The target is a CBM6 domain-containing protein from the Haloarculaceae, a family of salt-loving archaea. Its site is mostly loops, with a few strand residues, and mixes aromatic side chains, acidic groups and glycines.

The target sequence, possibly one domain of the protein: MGDPETDEQGPVTRVRTDRAEHGHEWHGRRDGAHEQPEMRRHELPGTIPVGAYRIYHHDGRWRYDDAPLATGGDTDLLVTDEWLTYAVDAREAGPHDVTLRVAAADGFGGGGVGIAVDGKPRTRIRFDPTGGWDRWGEVTARVDLARGAQTIRLVVLEGGWKLDRIRVT

The starting design, a helical minibinder of 65 residues: MSDEELLEEFVRKHASRYLPYVRFALKNIESGDEELVKIAIEGLELTAQKFLKEFEAYKRYKRRQ

Predicted structure:
């Protein structure tokens, strides 16, 4: 069973994991990455489609040209250790709610995601399954942002789920 | 290298990344619960699609070397 933590909590509880060696590498690894350097910087507050990333990193263990993350009706499964970056421009500094729209089937144990800003980890979210691959739910974390241009990184800590979009308010 | 040789190399290096999802799927199939079996089959399809997409990217990389 891929239930990674022994602490089986109810649907309202966020479980943090301390995975400091997990792939939060900002400068390092471009092997296995699909890059969209011309993707626009997203104004916040706002909603970002999952495919509007600057970088989608598959796994840092091998060198190959990127496959893009499939989006829309056939959204790809996110796998542990993958990560995505989004260029953003926050109108105001301070706490923001980062809401992820996710789908995670019951038999696959839910998911976990870390959120970093400009290379610094901010928070981690673990969420319970949403009930099916076509059953979308929302999970929210609070993240402090600076005013202006910065980069949000989502790190897949516990894979096996789909992401549709990111809303920052 | 042939596609078969590249696939063998890719599998040797990367198949373990997908094992947790395959194990989840097999457990759900063994449950005999009709709904969990459907979920498991869909999960295997998603996992396989991801694997094949990454293999295509791997082939492009290796053939550019």
């Amino acid at each position: 069973m891929g239930d990674p933590e022994t602490d089986e909590q109810g649907p309202v509880t966020r479980v943090r994991t301390d995975r400091a060696e997990h792939g939060h590498e900002w400068h390092g690894r471009r092997d296995g990455a699909h890059e969209q350097p011309e993707m626009r910087r997203h104004e916040l507050p706002g909603t970002i489609p999952v495919g509007a990333y600057r970088i989608y990193h598959h796994d840092g263990r091998w060198r190959y040209d990127d496959a893009p993350l499939a989006t829309g009706g056939d959204t790809d499964l996110l796998v542990t250790d993958e990560w995505l970056t989004y260029a953003v421009d926050a109108r105001e500094a301070g706490p923001h709610d980062v809401t992820l729209r996710v789908a995670a089937a019951d038999g696959f144990g839910g998911g976990g995601v870390g959120i970093a800003v400009d290379g610094k980890p901010r928070t981690r979210i673990r969420f319970d399954p949403t009930g099916g691959w076509d059953r979308w739910g929302e999970v929210t974390a609070r993240v402090d942002l600076a005013r202006g241009a910065q980069t949000i990184r989502l790190v897949v800590l516990e894979g096996g789920w789909k992401l549709d979009r990111i809303r920052v308010t | 290298m042939s596609d078969e040789e590249l696939l063998e190399e890719f599998v040797r290096k990367h198949a373990s990344r997908y094992l947790p999802y395959v194990r989840f799927a097999l457990k759900n199939i063994e449950s005999g619960d009709e709904e969990l079996v459907k979920i498991a089959i869909e999960g295997l399809e998603l996992t396989a699609q991801k694997f094949l997409k990454e293999f295509e990217a791997y082939k492009r990389y290796k053939r550019r070397q």

All structures and binding outcomes here are computed predictions, not measurements. Each mutant is made from the best design so far, which we call the parent.

When it comes to Glu42Leu with Gly43Ala, predicted binding gets worse. In the parent's second helix, Glu42 rests on target Trp133, and Gly43 grazes that ring and target Phe108. The mutant has no reliable pose, and we cannot tell which mutation is responsible.

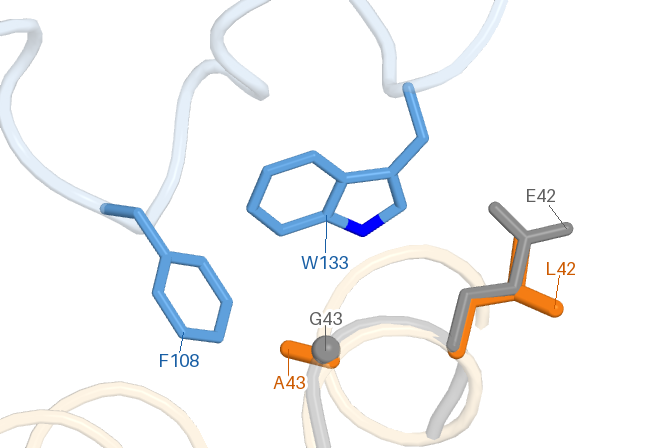
Glu42Leu and Gly43Ala on the parent's pose, with old side chains gray, new ones orange, and target Phe108 and Trp133 blue. These views use one predicted model apiece and draw its polar contacts as dashes; only those that persist from model to model count as bonds in the text.

Modelled binding after Lys50Gln and Glu54Lys is worse than the parent's. Lys50, on helix 2, forms a salt bridge with target Glu82, hydrogen-bonds to Tyr56 and the Leu77 backbone, and lies against Val79. Binder Glu54 also sits near that glutamate, so reversing its charge might relieve repulsion, but any such benefit fails to rescue the pair.

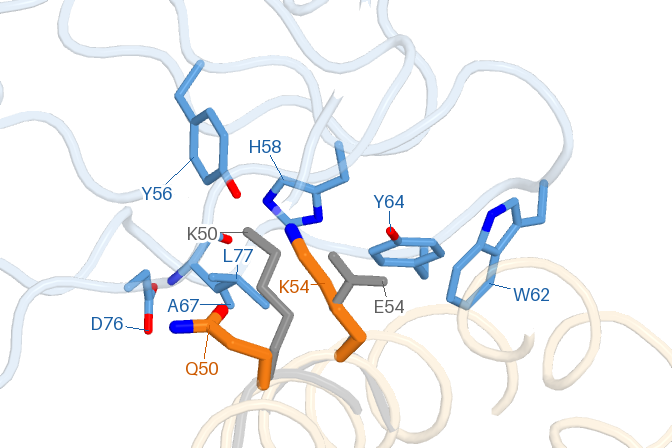
Lys50Gln and Glu54Lys on the parent's pose, near target Tyr56, His58, Trp62 and Leu77.

One would expect the Lys50Val mutant to bind more weakly than the parent. This isolates the lysine. Valine is short and uncharged, so the likely cost is the salt bridge and hydrogen bonds, though the mutant's placement is uncertain.

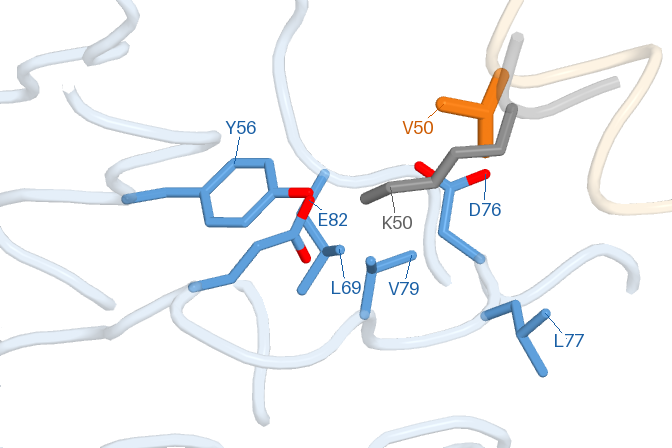
Lys50Val on the parent's pose, with target Tyr56, Leu77, Val79 and Glu82.

If Phe10Leu and Glu42Ile go in, the parent is predicted to remain the better binder. Both original residues lean on target tryptophans, Phe10 from helix 1 on Trp62 and Glu42 on Trp133. Branched aliphatic replacements may fit these rings less well, but their effects cannot be separated.

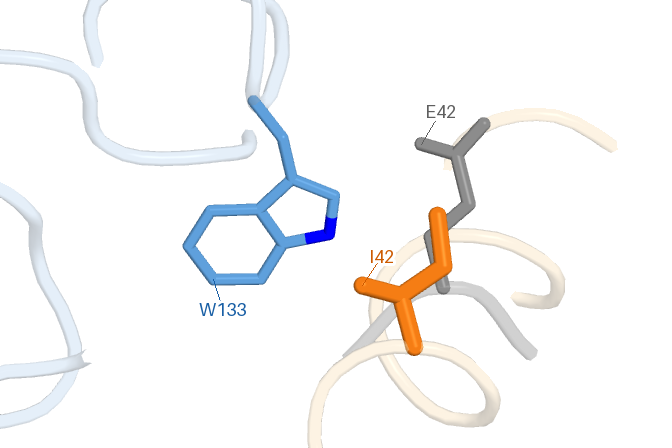
Glu42Ile on the parent's pose, beside target Trp133.

With Asn28Ile and Tyr61Glu, computed binding gets worse. Binder Asn28 only skims target Gly107, whereas Tyr61, late in helix 2, lies against target Arg63 and Tyr64. Losing that aromatic surface is a plausible cause, although neither mutation is tested alone.

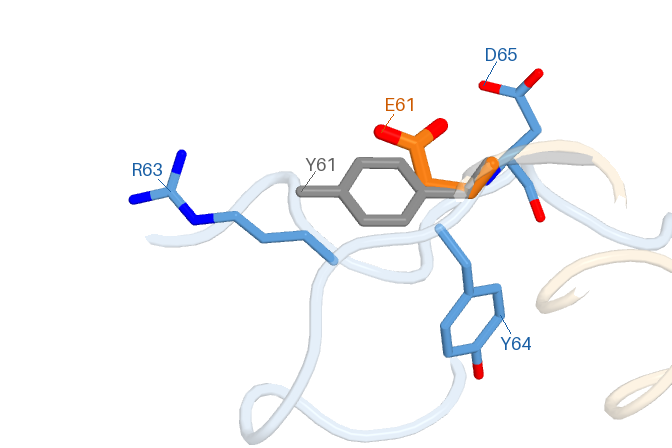
Tyr61Glu on the parent's pose, near target Arg63, Tyr64 and Asp65.

Predicted binding after Lys50Arg is worse than the parent's. Positive charge alone is apparently insufficient. There is no trustworthy pose to inspect, but the broad guanidinium group may fit poorly where lysine's compact amine meets target Tyr56, Leu77 and Glu82.

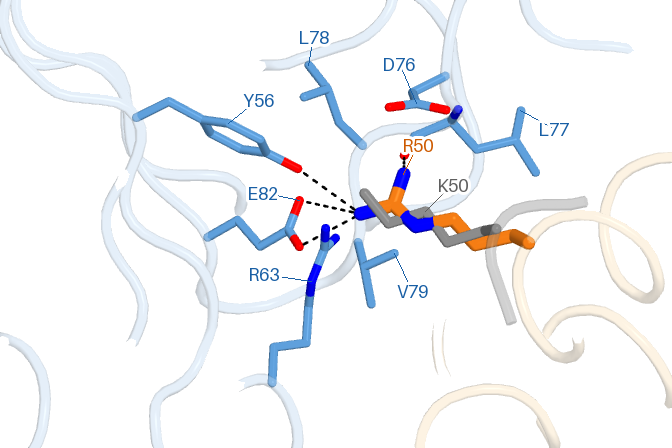
Lys50Arg among target Tyr56, Asp76, Leu77 and Glu82.

One would expect the Glu42Pro mutant to bind about as tightly as the parent. Proline still touches target Trp133, suggesting that this contact needs no carboxylate. Elsewhere, binder Tyr21 picks up target Leu77, and binder Glu54 meets target Tyr64 as binder Tyr61 leaves it. The mutation is not kept.

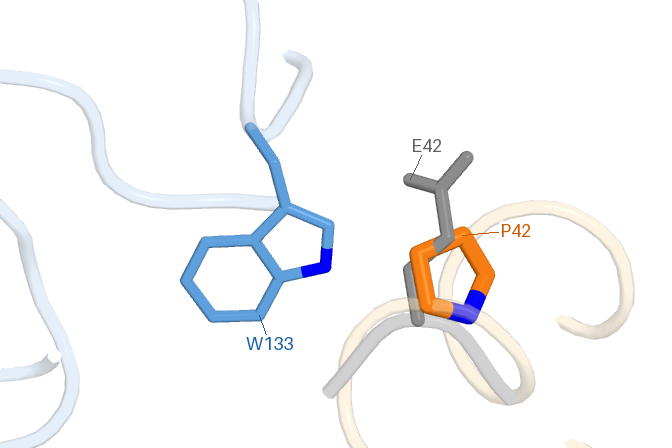
Glu42Pro beside target Trp133.

If Leu46Lys and Lys50Met go ahead, the parent is expected to be the better binder. Binder Leu46 sits against target Trp133 and Lys162, so a lysine there could bring like charges together. Methionine, meanwhile, cannot supply the polar bonds of Lys50. Either change could account for the result.

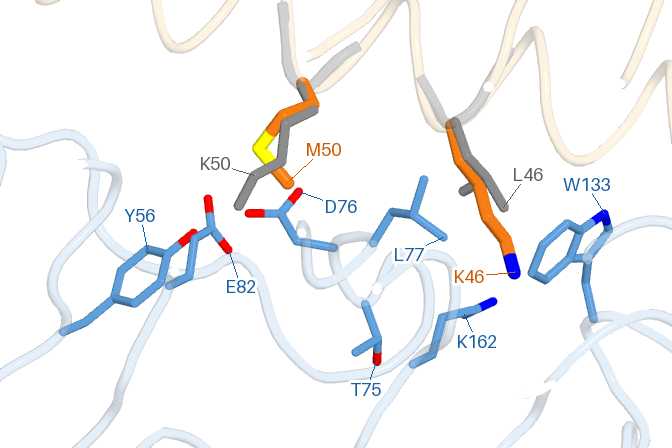
Leu46Lys and Lys50Met on the parent's pose, with target Tyr56, Glu82, Trp133 and Lys162.

When it comes to Phe10Met, predicted binding gets worse. The parent's phenyl ring rests on target Trp62, and the mutant cannot be placed reliably. Together with the earlier leucine pair, this suggests that an aromatic ring suits the position better than an aliphatic chain.

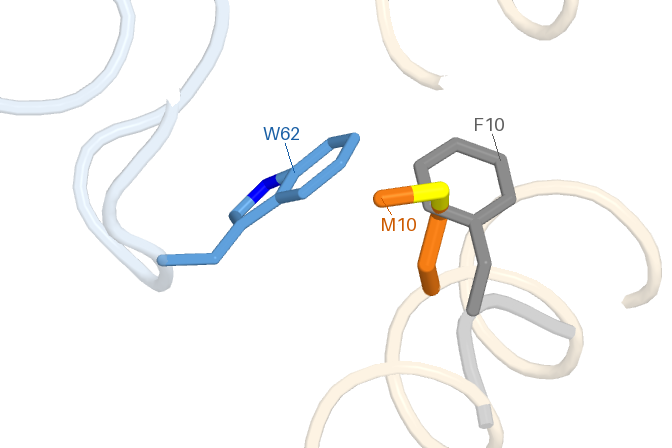
Phe10Met on the parent's pose, beside target Trp62.

Modelled binding after Ile39Phe is far better than the parent's. Isoleucine, early in helix 2, touches target Phe108. Phenylalanine instead lies against target Ala105, Asp106, Gly131 and Gly132, keeping the backbone hydrogen bond to Trp133. Small loop residues leave their backbone exposed, which probably offers a good seat for a flat ring.

The pose also shifts, so the gain may be spread out. Binder Tyr18, Asn28 and Leu36 now meet target Val79, Gly107 and Asp106 respectively, while binder Tyr61 leaves target Arg63. This mutant becomes the parent.

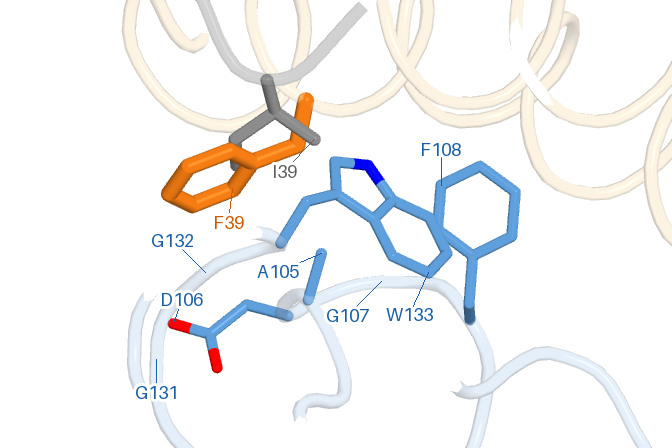
Ile39Phe among target Ala105, Asp106, Phe108, Gly131, Gly132 and Trp133.

One would expect the mutant carrying Ala40Gly and Glu54Asp to bind more tightly than its parent. The shorter Asp54 stays against target His58, adds a hydrogen bond to it, and no longer crowds the like charge of target Glu82. Binder position 40 only brushes target Phe108 either way. On helix 1, Phe24 gains contact with target Gly107, and Asn28 moves its hydrogen bond from that residue's backbone to that of Asp106. The aspartate offers the readier explanation, but it is not isolated, and both mutations are carried forward.

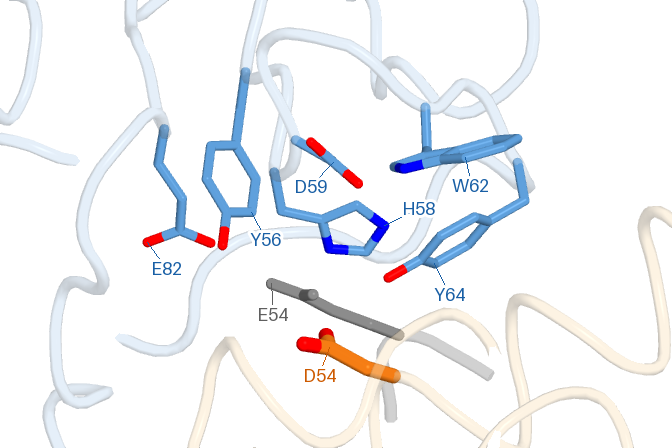
Glu54Asp with target His58, Trp62 and Glu82.

If Arg64Asn goes in, the mutant is predicted to match the parent. The salt bridge to target Asp65 disappears, and asparagine finds no lasting partner. An ion pair so near the binder's end is probably exposed and worth little. The parent stays.

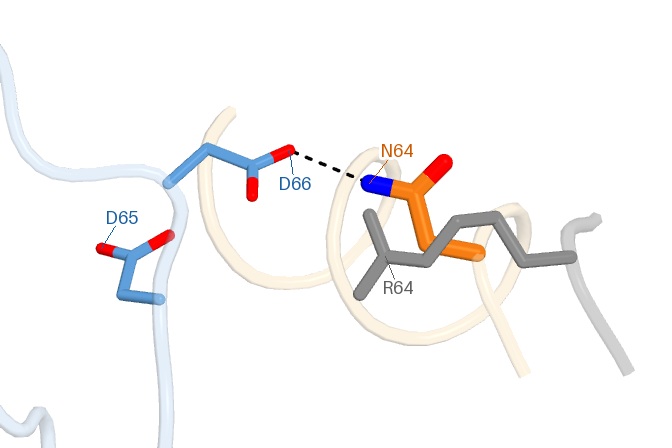
Arg64Asn near target Asp65 and Asp66.

With His14Trp, computed binding gets far worse. His14, on helix 1, nestles against target Trp62. A bulkier indole may not fit that space, although no dependable pose is available to confirm a clash.

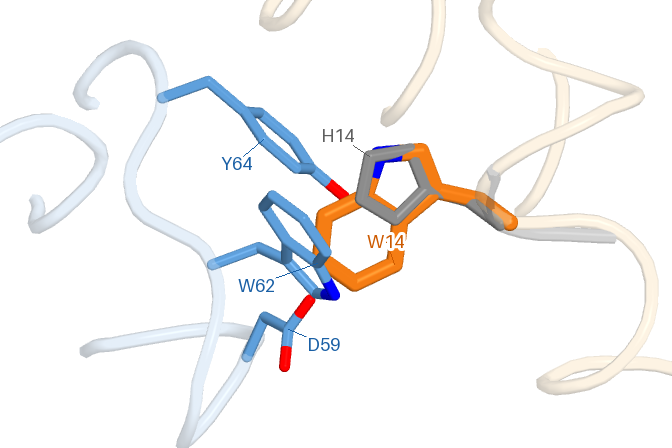
His14Trp on the parent's pose, near target Asp59, Trp62 and Tyr64.

Predicted binding after Lys50Ile is far worse than the parent's. Isoleucine could offer hydrophobic surface to target Val79, but cannot bond to Tyr56 or pair with Glu82. The improved interface still seems to depend on this lysine.

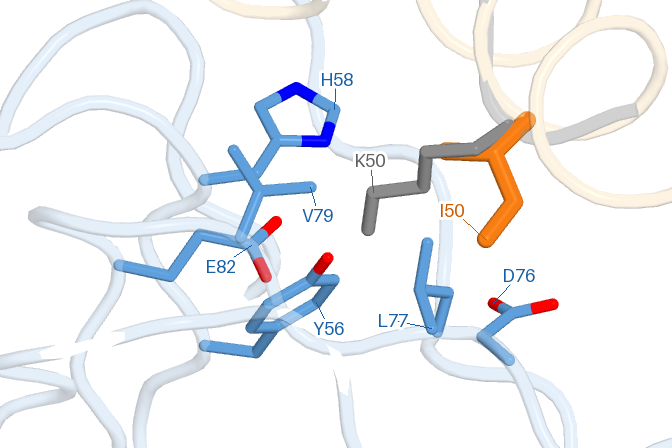
Lys50Ile on the parent's pose, with target Tyr56, Val79 and Glu82.

One would expect Tyr21Phe with Lys53Thr to bind more weakly than the parent. The ring at binder position 21 stays on target Val79, Gly159 and Gly160, but loses contact with Leu77 and, lacking a hydroxyl, its hydrogen bonds to Thr80. Binder Thr53 gives up the salt bridge to target Asp76. Either polar loss could matter.

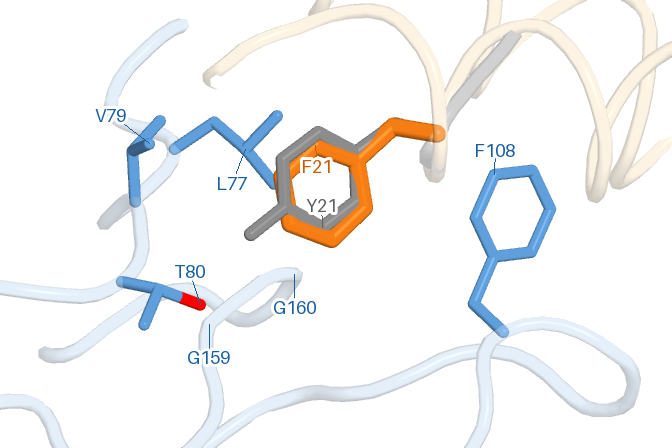
Tyr21Phe among target Leu77, Val79, Thr80, Gly159 and Gly160.

If Asn28Trp and Glu42Trp go ahead, the parent is predicted to be by far the better binder. The original residues contact target Asp106 and Trp133, but the mutant docks differently, with Trp28 at target Thr80, Asp81 and Leu157, and Trp42 along target Pro121 to Arg124. Presumably the original arrangement cannot accommodate one or both large rings.

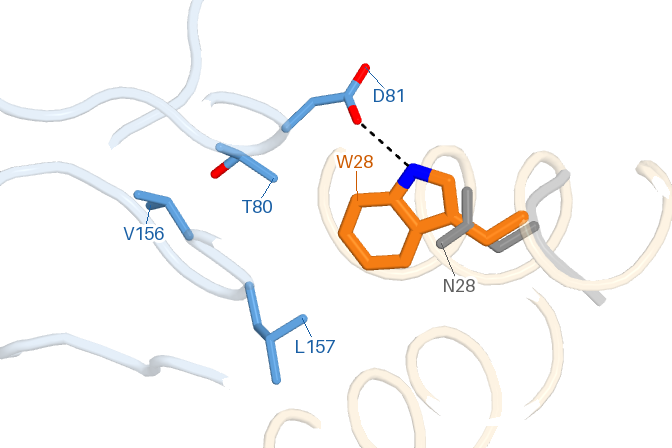
Asn28Trp with the parent laid onto the mutant's pose, near target Thr80, Asp81 and Leu157.

When it comes to Ala25Met, modelled binding gets far worse. The alanine, on helix 1, sits against target Phe108, while methionine loses that contact and only grazes Trp133. New contacts from binder Arg17 to target Glu82 and binder Leu46 to target Lys162 do not compensate. There seems to be room here for little more than a methyl group.

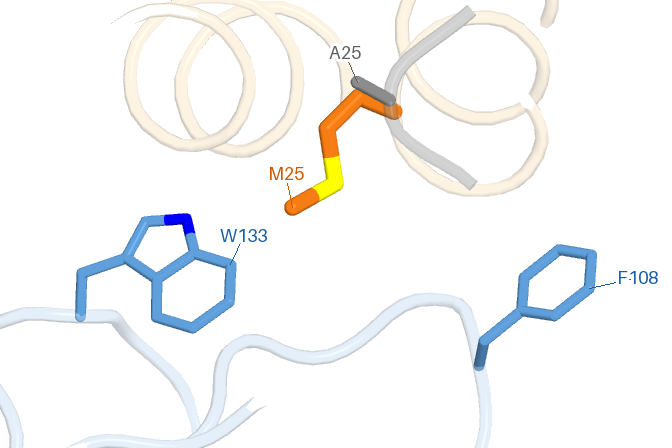
Ala25Met with target Phe108 and Trp133.

Predicted binding after Tyr21Ala and Asp54Ser is far worse than the parent's. Alanine removes both the ring that covers target Val79, Gly159 and Gly160 and the hydroxyl that reaches Thr80. Serine may also weaken the interaction with target His58. The milder result with Phe21 hints that the ring matters, but each mutant carries a second change.

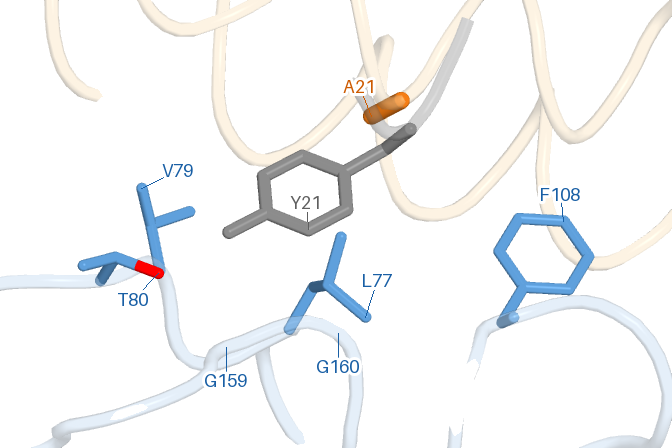
Tyr21Ala on the parent's pose, with target Val79, Thr80, Gly159 and Gly160.

One would expect Leu46Trp with Ala57Tyr to bind far more weakly than the parent. These helix 2 positions already touch target Trp133 and Tyr64 respectively. Enlarging them may overfill the interface, but without a credible pose that remains an inference.

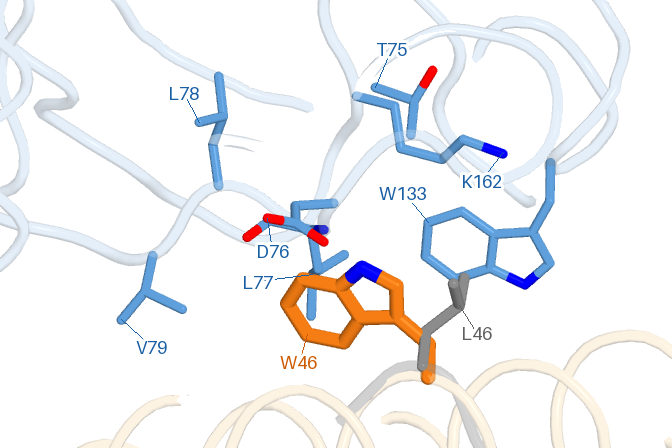
Leu46Trp on the parent's pose, near target Leu77, Trp133 and Lys162.

The best design carries Ile39Phe, Ala40Gly and Glu54Asp. It has a confidently modelled interface and is predicted to bind far better than the start.

Its sequence: MSDEELLEEFVRKHASRYLPYVRFALKNIESGDEELVKFGIEGLELTAQKFLKDFEAYKRYKRRQ

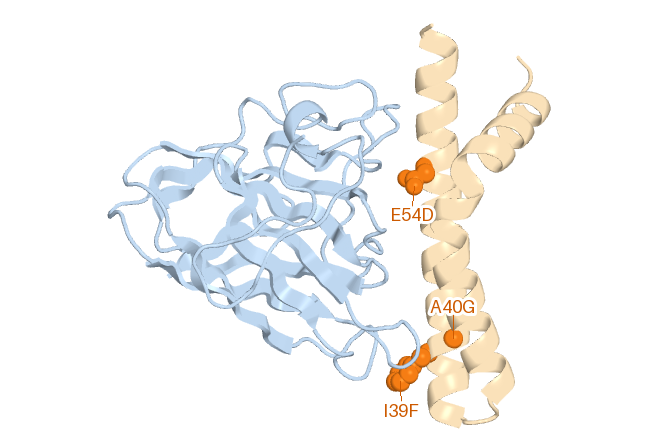
The final complex, with the target pale blue, the binder pale orange and the side chains that differ from the start as orange spheres.

For this target, the predictions favor aromatic rings laid against its glycine-bearing loops: binder Phe39 by target Gly131 and Gly132, and probably Tyr21 by target Gly159 and Gly160, with its hydroxyl reaching Thr80. They favor lysine specifically at binder position 50, facing target Tyr56 and Glu82. Aspartate at 54, against target His58, also looks suitable, though it is only seen together with Gly40. On helix 1, they prefer Phe10 and His14 near target Trp62, and a small Ala25 against target Phe108.

The binder's charges at 42 and 64 appear dispensable. The changes to avoid are replacing Lys50, even with arginine, and adding bulk at 14 or 25. Paired mutations suggest similar caution about large aromatics at 28, 42, 46 and 57.